Designing a minibinder against a Paenibacillaceae primase/polymerase

A tryptophan on a target helix is the landmark of this site, which also takes in neighboring strands and loops. The target is a bifunctional DNA primase/polymerase from Paenibacillaceae, possibly just one domain of it, and the binder has 64 residues. All structures here are models, and every gain, loss or lack of change is a computed estimate rather than a measurement.

Target sequence: MTKKSILPYSNVPEAMKAYARLGWPVIPLCSNDHSGMSEHHRKNCSKPGKTPLIQDWPNALVPDDEKIEEWARIWPSMNVGLVLGSRSGIVAIDVDGEYGEDLLKEWSEGDLPETCEFSTPGGGRRLMYAVLSDNKVSKYSKSHPEKLHEECALLGDGNQTVLPPSRHANGDLYEWKGGHTPWEF

Starting binder: MDLSDEELEALADAYLEEFARIYGDDADIAVMRFVPVSPGIFVLLYFDEDGEAEALLIRPLFER

Backbone model:
């Protein structure tokens, strides 16, 4: 029988509370279709579902339940992001496409450690690692040479990552890989 | 084998020096290396946005 991960949430506000209980500095992101966003936001945002909605988000603290409930009231259709780098002690490897997969396999020499992983819409995935040192982690990325699209990236300080159960602008969900959630035994 | 924080940092520095020596002058190669250094602990070697070689000590998120 296939093991099924048990998730401590059924919607984005519950997920934010569950992530906050892990000590994760999670933040509200705009909705995937900009529903509930101001006219100014819709006019000026080119990244529906991915733009942080609070000021000074790179320095966000871990929110409490009252703050999360306030955000959910203001933005009922919000997505959820995680502040990466020294703020959380977490970095992410964003892998998007066959070129990115081939590169990661080649340079890891088959020793890529299993970790928390979720799928991104469009067939990509994101791997999450704890950082054991206090060093800043700068972004590093490699684009497909012909598509000029980032297909492998290390995300750290100054970055955030969209988390499940957020919805992409195309309507698809970000989803934890079964057996690879932060709540596994 | 339990390495101290100081031993882990020394290993990371040694791998960083070798990584920078091998790849530091090759602008045409994208490189990101995961090197196991202790059970459940890796050194992640990469170049930052300024072109400087960096090393991070990392582990998987879930504690297994």
């Amino acid at each position: 029988m296939t093991k099924k991960s048990i998730l401590p949430y059924s919607n984005v506000p519950e997920a934010m509370k569950a992530y906050a209980r892990l000590g994760w500095p999670v933040i509200p992101l705009c909705s995937n279709d900009h529903s509930g966003m101001s006219e100014h936001h819709r006019k000026n945002c080119s990244k529906p579902g991915k733009t942080p909605l609070i000021q000074d988000w790179p320095n966000a603290l871990v929110p409490d339940d009252e703050k999360i409930e306030e955000w959910a009231r203001i933005w009922p259709s919000m997505n959820v992001g995680l502040v990466l780098g020294s703020r959380s002690g977490i970095v992410a490897i964003d892998v998007d496409g066959e070129y990115g997969e081939d590169l990661l396999k080649e340079w890891s020499e088959g020793d890529l450690p299993e970790t928390c992983e979720f799928s991104t819409p469009g067939g990509g995935r994101r791997l999450m690692y704890a950082v054991l040192s206090d060093n800043k982690v700068s972004k590093y990325s490699k684009s497909h040479p012909e598509k000029l699209h980032e297909e492998c990236a290390l995300l750290g300080d100054g970055n955030q990552t969209v988390l499940p159960p957020s919805r992409h602008a195309n309507g698809d969900l970000y989803e934890w890989k079964g057996g690879h959630t932060p709540w596994e035994f | 084998m339990d390495l101290s924080d100081e031993e882990l940092e020394a290993l990371a520095d040694a791998y960083l020096e070798e990584f920078a020596r091998i790849y530091g002058d090759d602008a045409d190669i994208a490189v990101m290396r995961f090197v196991p250094v202790s059970p459940g602990i890796f050194v992640l070697l990469y170049f930052d946005e300024d072109g400087e070689a960096e090393a991070l000590l990392i582990r998987p998120l879930f504690e297994r």

Each step makes one swap in the parent, the best binder so far, and is compared with it.

Step 1. Tyr46→Asp changes a residue on the binder's second strand that lies against target Tyr140 and Leu154 and hydrogen-bonds to the Ser138 backbone. Predicted affinity is far lower, and the swap is dropped. The model cannot place this binder reliably. A short, charged side chain probably makes a poor substitute for a ring on this hydrophobic patch.

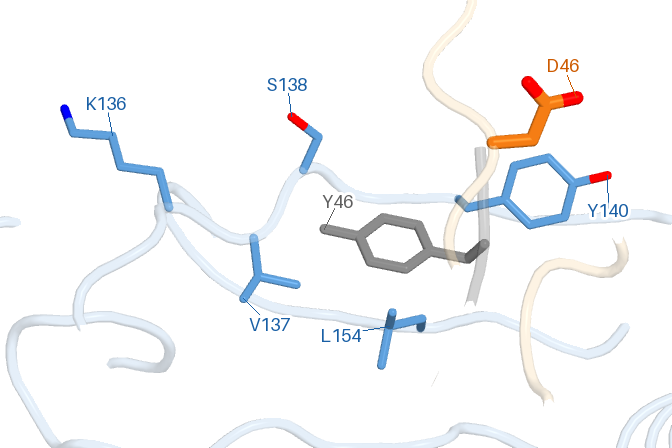
Tyr46→Asp near target Ser138, Tyr140 and Leu154, with the old side chain gray, the new one orange and target residues blue. In every panel, a dashed line is a polar contact in that particular model; only those that persist from model to model count as bonds in the text.

Step 2. Phe42→Tyr adds a hydroxyl to a second-strand ring resting on target Pro113. The swap is predicted to be tolerated, and the parent stays. Tyrosine rests on the same proline, and its hydroxyl finds no partner on the target.

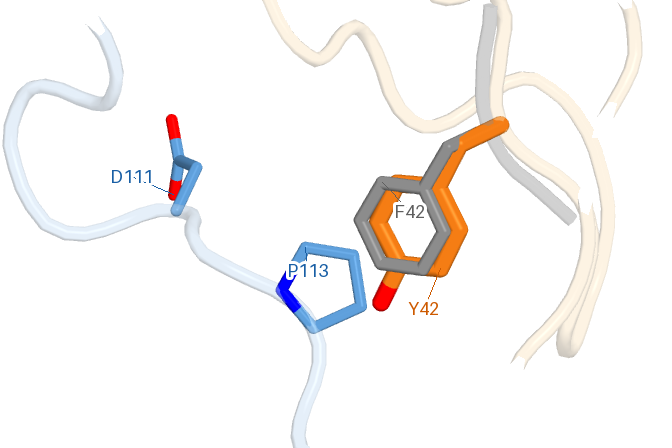
Phe42→Tyr beside target Asp111 and Pro113.

Step 3. Glu49→Asp shortens a loop residue that only grazes target Lys139. Predicted affinity is about the same, so Glu49 remains. Asp49 forms a backbone hydrogen bond with Lys139, and the binder gains contacts with target Trp107 and Glu109. Binder Val31 loses its hydrogen bond to target Tyr140, which may offset these gains.

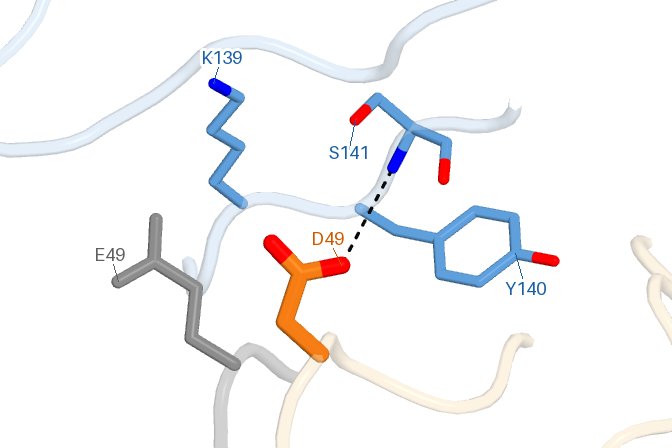
Glu49→Asp with target Lys139, Tyr140 and Ser141.

Step 4. Leu57→Trp enlarges a third-strand residue that touches target Leu132 and pairs with its backbone. This binder is predicted to bind worse and is set aside. Trp57 keeps both interactions, and small contacts appear elsewhere, while binder Tyr46 loses its hydrogen bond to target Ser138 and its contact with Tyr140. The bulky indole may disturb how the sheet sits, though the contacts alone do not establish the cause.

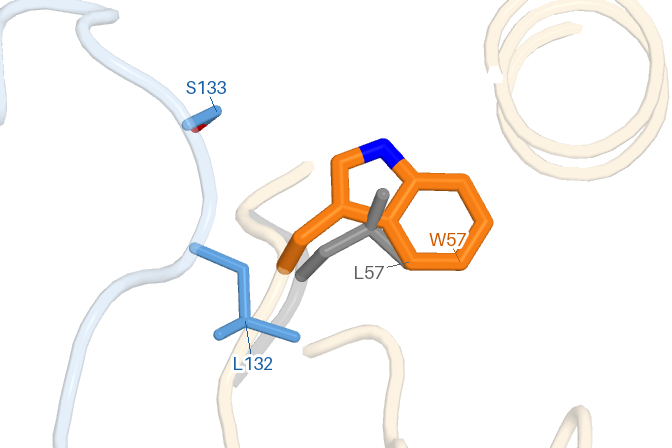
Leu57→Trp next to target Leu132 and Ser133.

Step 5. Leu61→Trp alters a loop residue nestled among target Trp24, Ile90, Cys116, Met128, Tyr129 and Ala130, with a backbone hydrogen bond to Thr115. The score is essentially level, and leucine is retained. Tryptophan keeps the hydrogen bond but trades Met128 and Tyr129 for Leu22 and Pro182. Farther off, binder Phe34 gains a backbone bond to target Trp107. The pocket seems to accept a larger hydrophobic group without rewarding it.

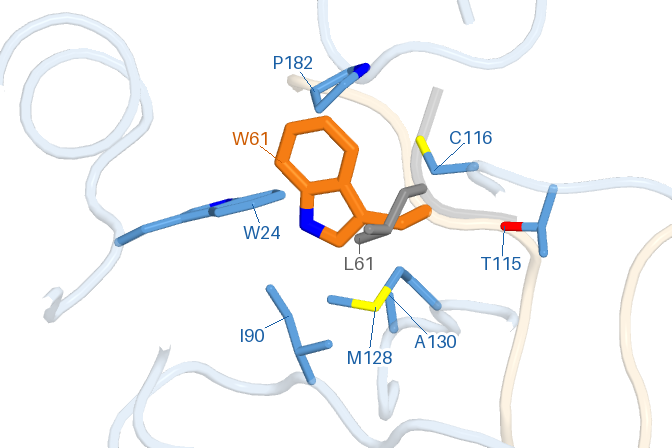
Leu61→Trp among target Trp24, Ile90, Cys116, Met128, Ala130 and Pro182.

Step 6. Tyr46→Phe removes the hydroxyl from the residue that bonds to the target's Ser138 backbone and touches Tyr140 and Leu154. Predicted affinity hardly moves, and the parent is unchanged. The binder shifts, Phe46 touches only Leu154, and the loop at binder positions 30 to 32 loses contacts with target Tyr140 and Lys142. Taken with step 1, this suggests that the hydrophobic ring matters more than the hydrogen bond.

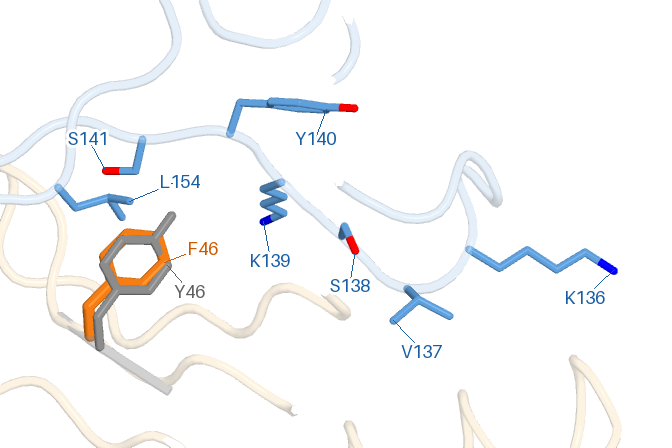
Tyr46→Phe near target Ser138, Tyr140 and Leu154.

Step 7. Asp48→Pro replaces a second-strand residue lying against target Ser138. The change is predicted to be neutral and is not kept. Proline gives up that contact and just brushes Lys139, so the acid appears dispensable in this parent.

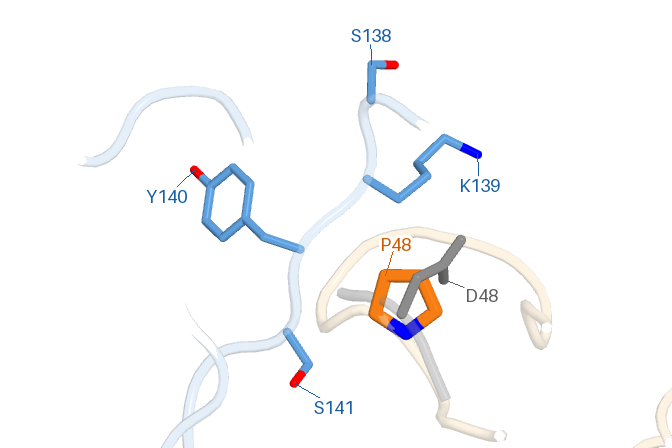
Asp48→Pro alongside target Ser138, Lys139 and Tyr140.

Step 8. Phe62→Met takes the ring from a loop residue touching target Thr115, Cys116 and His180. The modelled affinity is similar, and Phe62 stays. Methionine holds Thr115 and Cys116 but not His180, implying that a flexible hydrophobic chain can serve here.

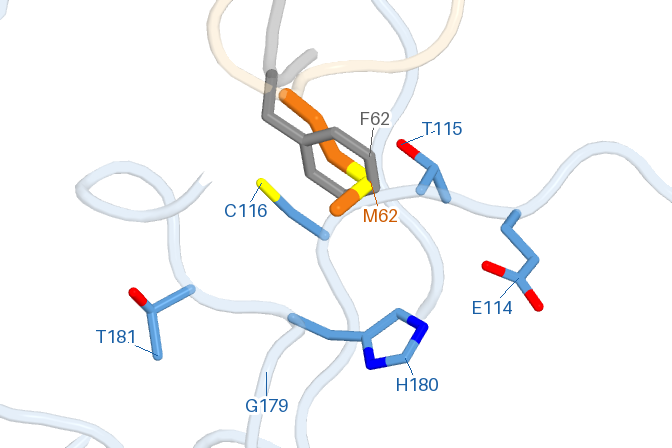
Phe62→Met with target Thr115, Cys116 and His180.

Step 9. Arg64→Lys changes the binder's last residue, which leans on target Phe185. The swap is predicted to be tolerated but is not adopted. Lysine makes the same contact, presumably because either long side chain can lie against the ring.

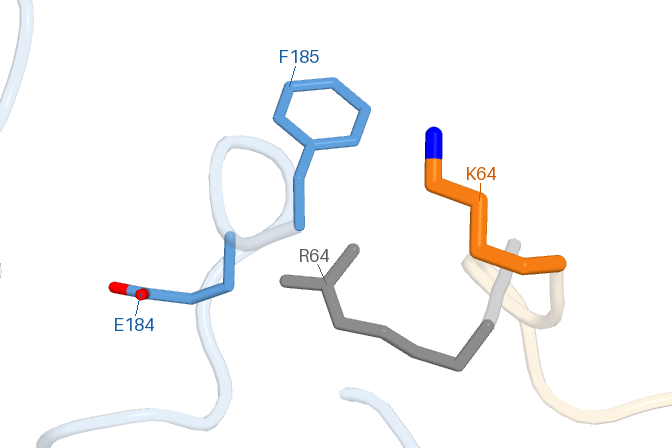
Arg64→Lys beside target Glu184 and Phe185.

Step 10. Glu17→Ala trims a residue on the binder's helix that has no lasting contact with the target. Predicted affinity is effectively unchanged, and the parent stands. Alanine is likewise out of contact. Binder Tyr46 loses its bond to target Ser138, a further sign that this bond may contribute little.

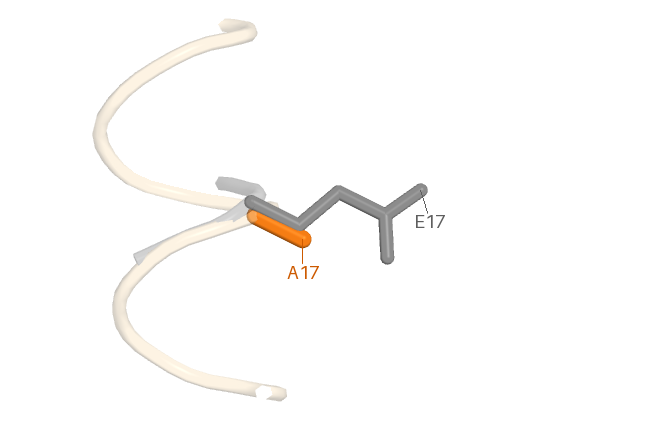
Glu17→Ala, with no target residue near enough to draw.

Step 11. Ala30→Thr affects a loop residue that touches target Lys142 and bonds through its backbone to Trp107. The result is on a par by the score, so alanine stays. Thr30 loses the bond, keeps Lys142 and reaches Tyr140, while binder Phe34 and Phe62 pick up contacts. The exchange appears roughly even.

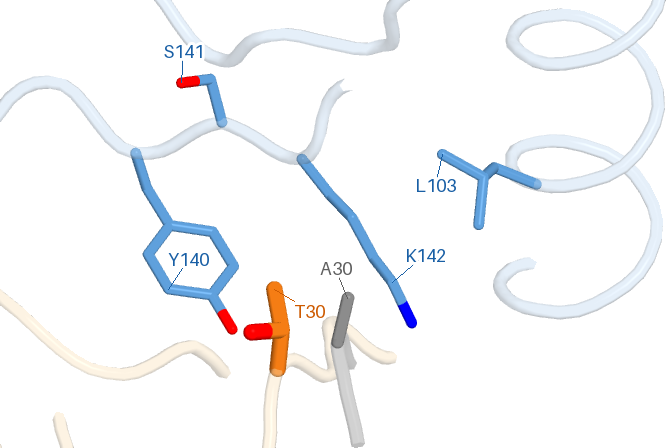
Ala30→Thr near target Tyr140 and Lys142.

Step 12. Phe62→Tyr adds a hydroxyl to the ring that meets target Thr115, Cys116 and His180. No real change in affinity is predicted, and the swap is left behind. Tyrosine touches Phe185 in place of all three, suggesting that this position has more than one workable resting place.

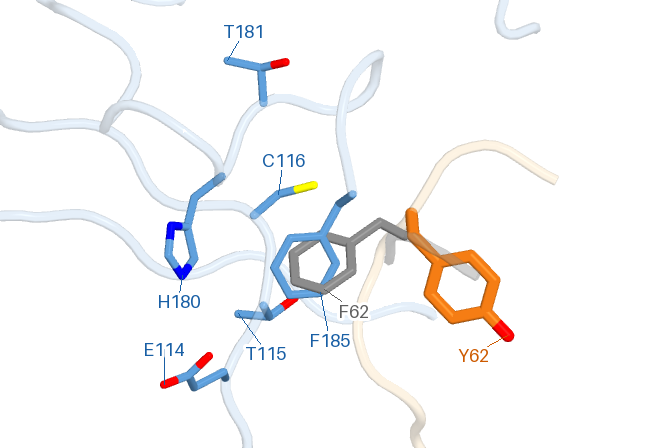
Phe62→Tyr with target Thr115, Cys116, His180 and Phe185.

Step 13. Arg33→Lys modifies a first-strand residue that forms a salt bridge with target Glu109 and a hydrogen bond to the Trp107 backbone. The two binders are predicted to bind about equally, and arginine is kept. Lysine preserves only the salt bridge, so the hydrogen bond seems to add little.

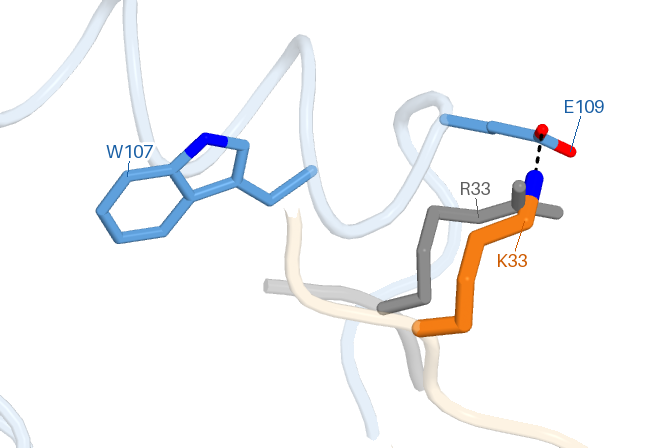
Arg33→Lys next to target Trp107 and Glu109.

Step 14. Met32→Pro replaces the loop residue just before the first strand, where methionine touches target Tyr140. Predicted affinity is higher, and this binder becomes the parent. Pro32 contacts both Trp107 and Tyr140. Binder Phe34 now touches Trp107 and pairs with its backbone, and Asp48 bonds to target Ser138, while Ala30 loses Lys142 and Val31 loses its bond to Tyr140. Proline stacks well on aromatic rings and restricts the backbone, and either property could explain the gain. The Phe34 bond alone probably does not, since it also appears in step 5.

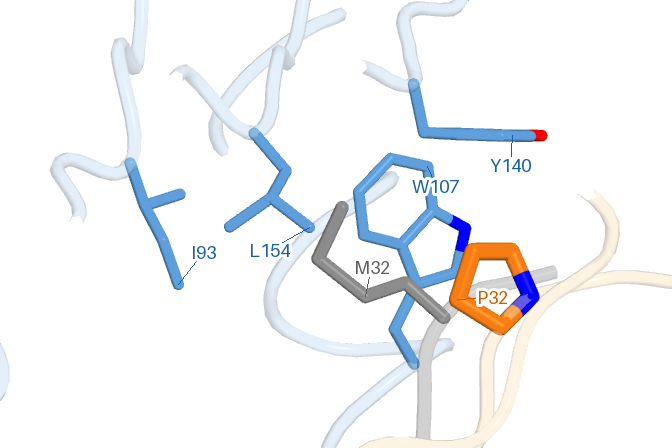
Met32→Pro with target Ile93, Trp107, Tyr140 and Leu154.

Step 15. Phe62→Trp enlarges a ring that, in the new parent, touches target Thr115 and Cys116. The swap is predicted to be tolerated, with no advantage, and is not carried forward. Tryptophan adds Glu114, His180 and Phe185 to those contacts. As with methionine and tyrosine, the extent of contact here seems to have little bearing on the prediction.

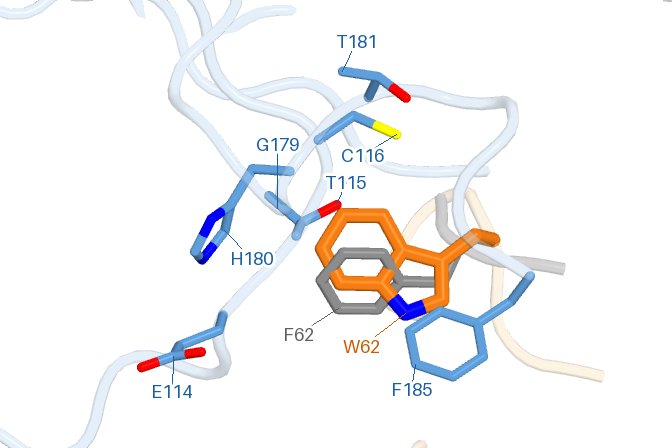
Phe62→Trp among target Glu114, Thr115, Cys116, His180 and Phe185.

Step 16. Phe34→Met changes a first-strand residue that lies against target Ile93, Trp107, Ser108 and Leu112 and pairs with the Trp107 backbone. The swap is predicted to be advantageous and joins Pro32 in the parent. Met34 keeps the backbone bond and the contacts with Trp107 and Leu112, leaves Ile93 and Ser108, and reaches Pro113. Binder Val31 gains a contact with target Glu106, while Pro60 loses one with Pro113. A slimmer, flexible chain may fit beside the helix more easily than a rigid ring.

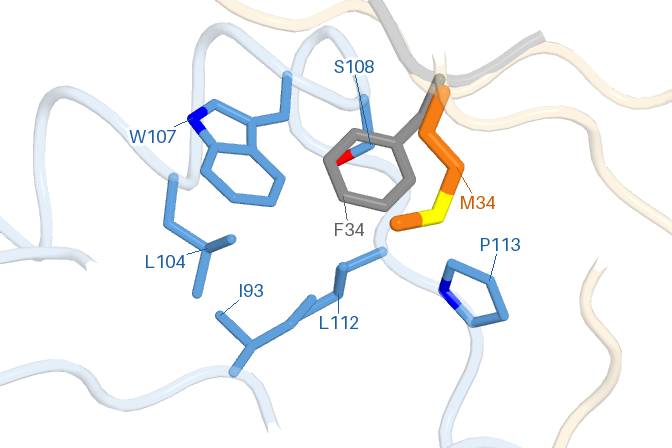
Phe34→Met among target Ile93, Trp107, Ser108, Leu112 and Pro113.

Step 17. Asp5→Leu places a hydrophobic side chain at a binder helix position with no consistent target contact. Predicted affinity stays about level, and the parent is retained. Leu5 only skims target Leu132, probably too lightly to matter.

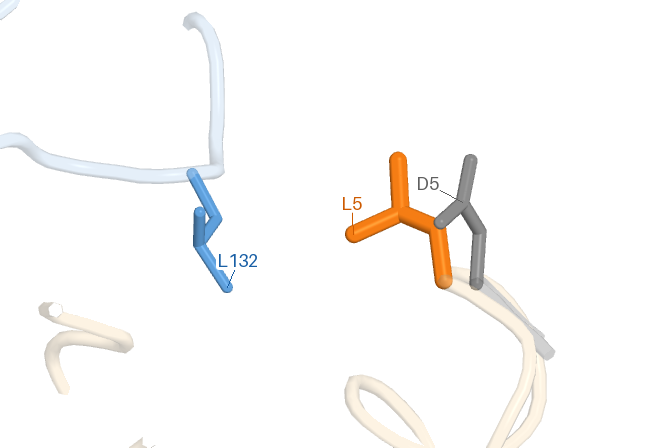
Asp5→Leu near target Leu132.

The best design overall carries Met32→Pro + Phe34→Met. It is far superior to the start by the score, and its interface is modelled with confidence.

Final binder: MDLSDEELEALADAYLEEFARIYGDDADIAVPRMVPVSPGIFVLLYFDEDGEAEALLIRPLFER

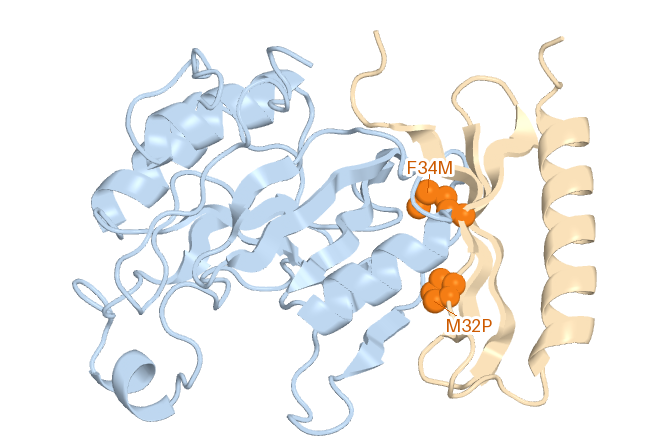
The final complex, with the target pale blue, the binder pale orange and the side chains that differ from the start as orange spheres.

Against this target, the predictions favor hydrophobic packing supported by backbone hydrogen bonds. Around target Trp107, they favor proline at binder position 32, also touching Tyr140, and methionine at 34, reaching Leu112 and Pro113. Position 46 appears to need a ring against target Leu154, with the hydroxyl optional. Binder Leu57 and Arg59 pair with the backbone of target Leu132 and Ala130, and position 61 fills the pocket by Trp24 and Ile90 with either leucine or tryptophan.

Position 62 accepts each of the large side chains tried, and conservative swaps at 33, 42, 49 and 64 make little predicted difference. The predictions argue against aspartate at 46 and tryptophan at 57, and they do not reward extra contacts for their own sake.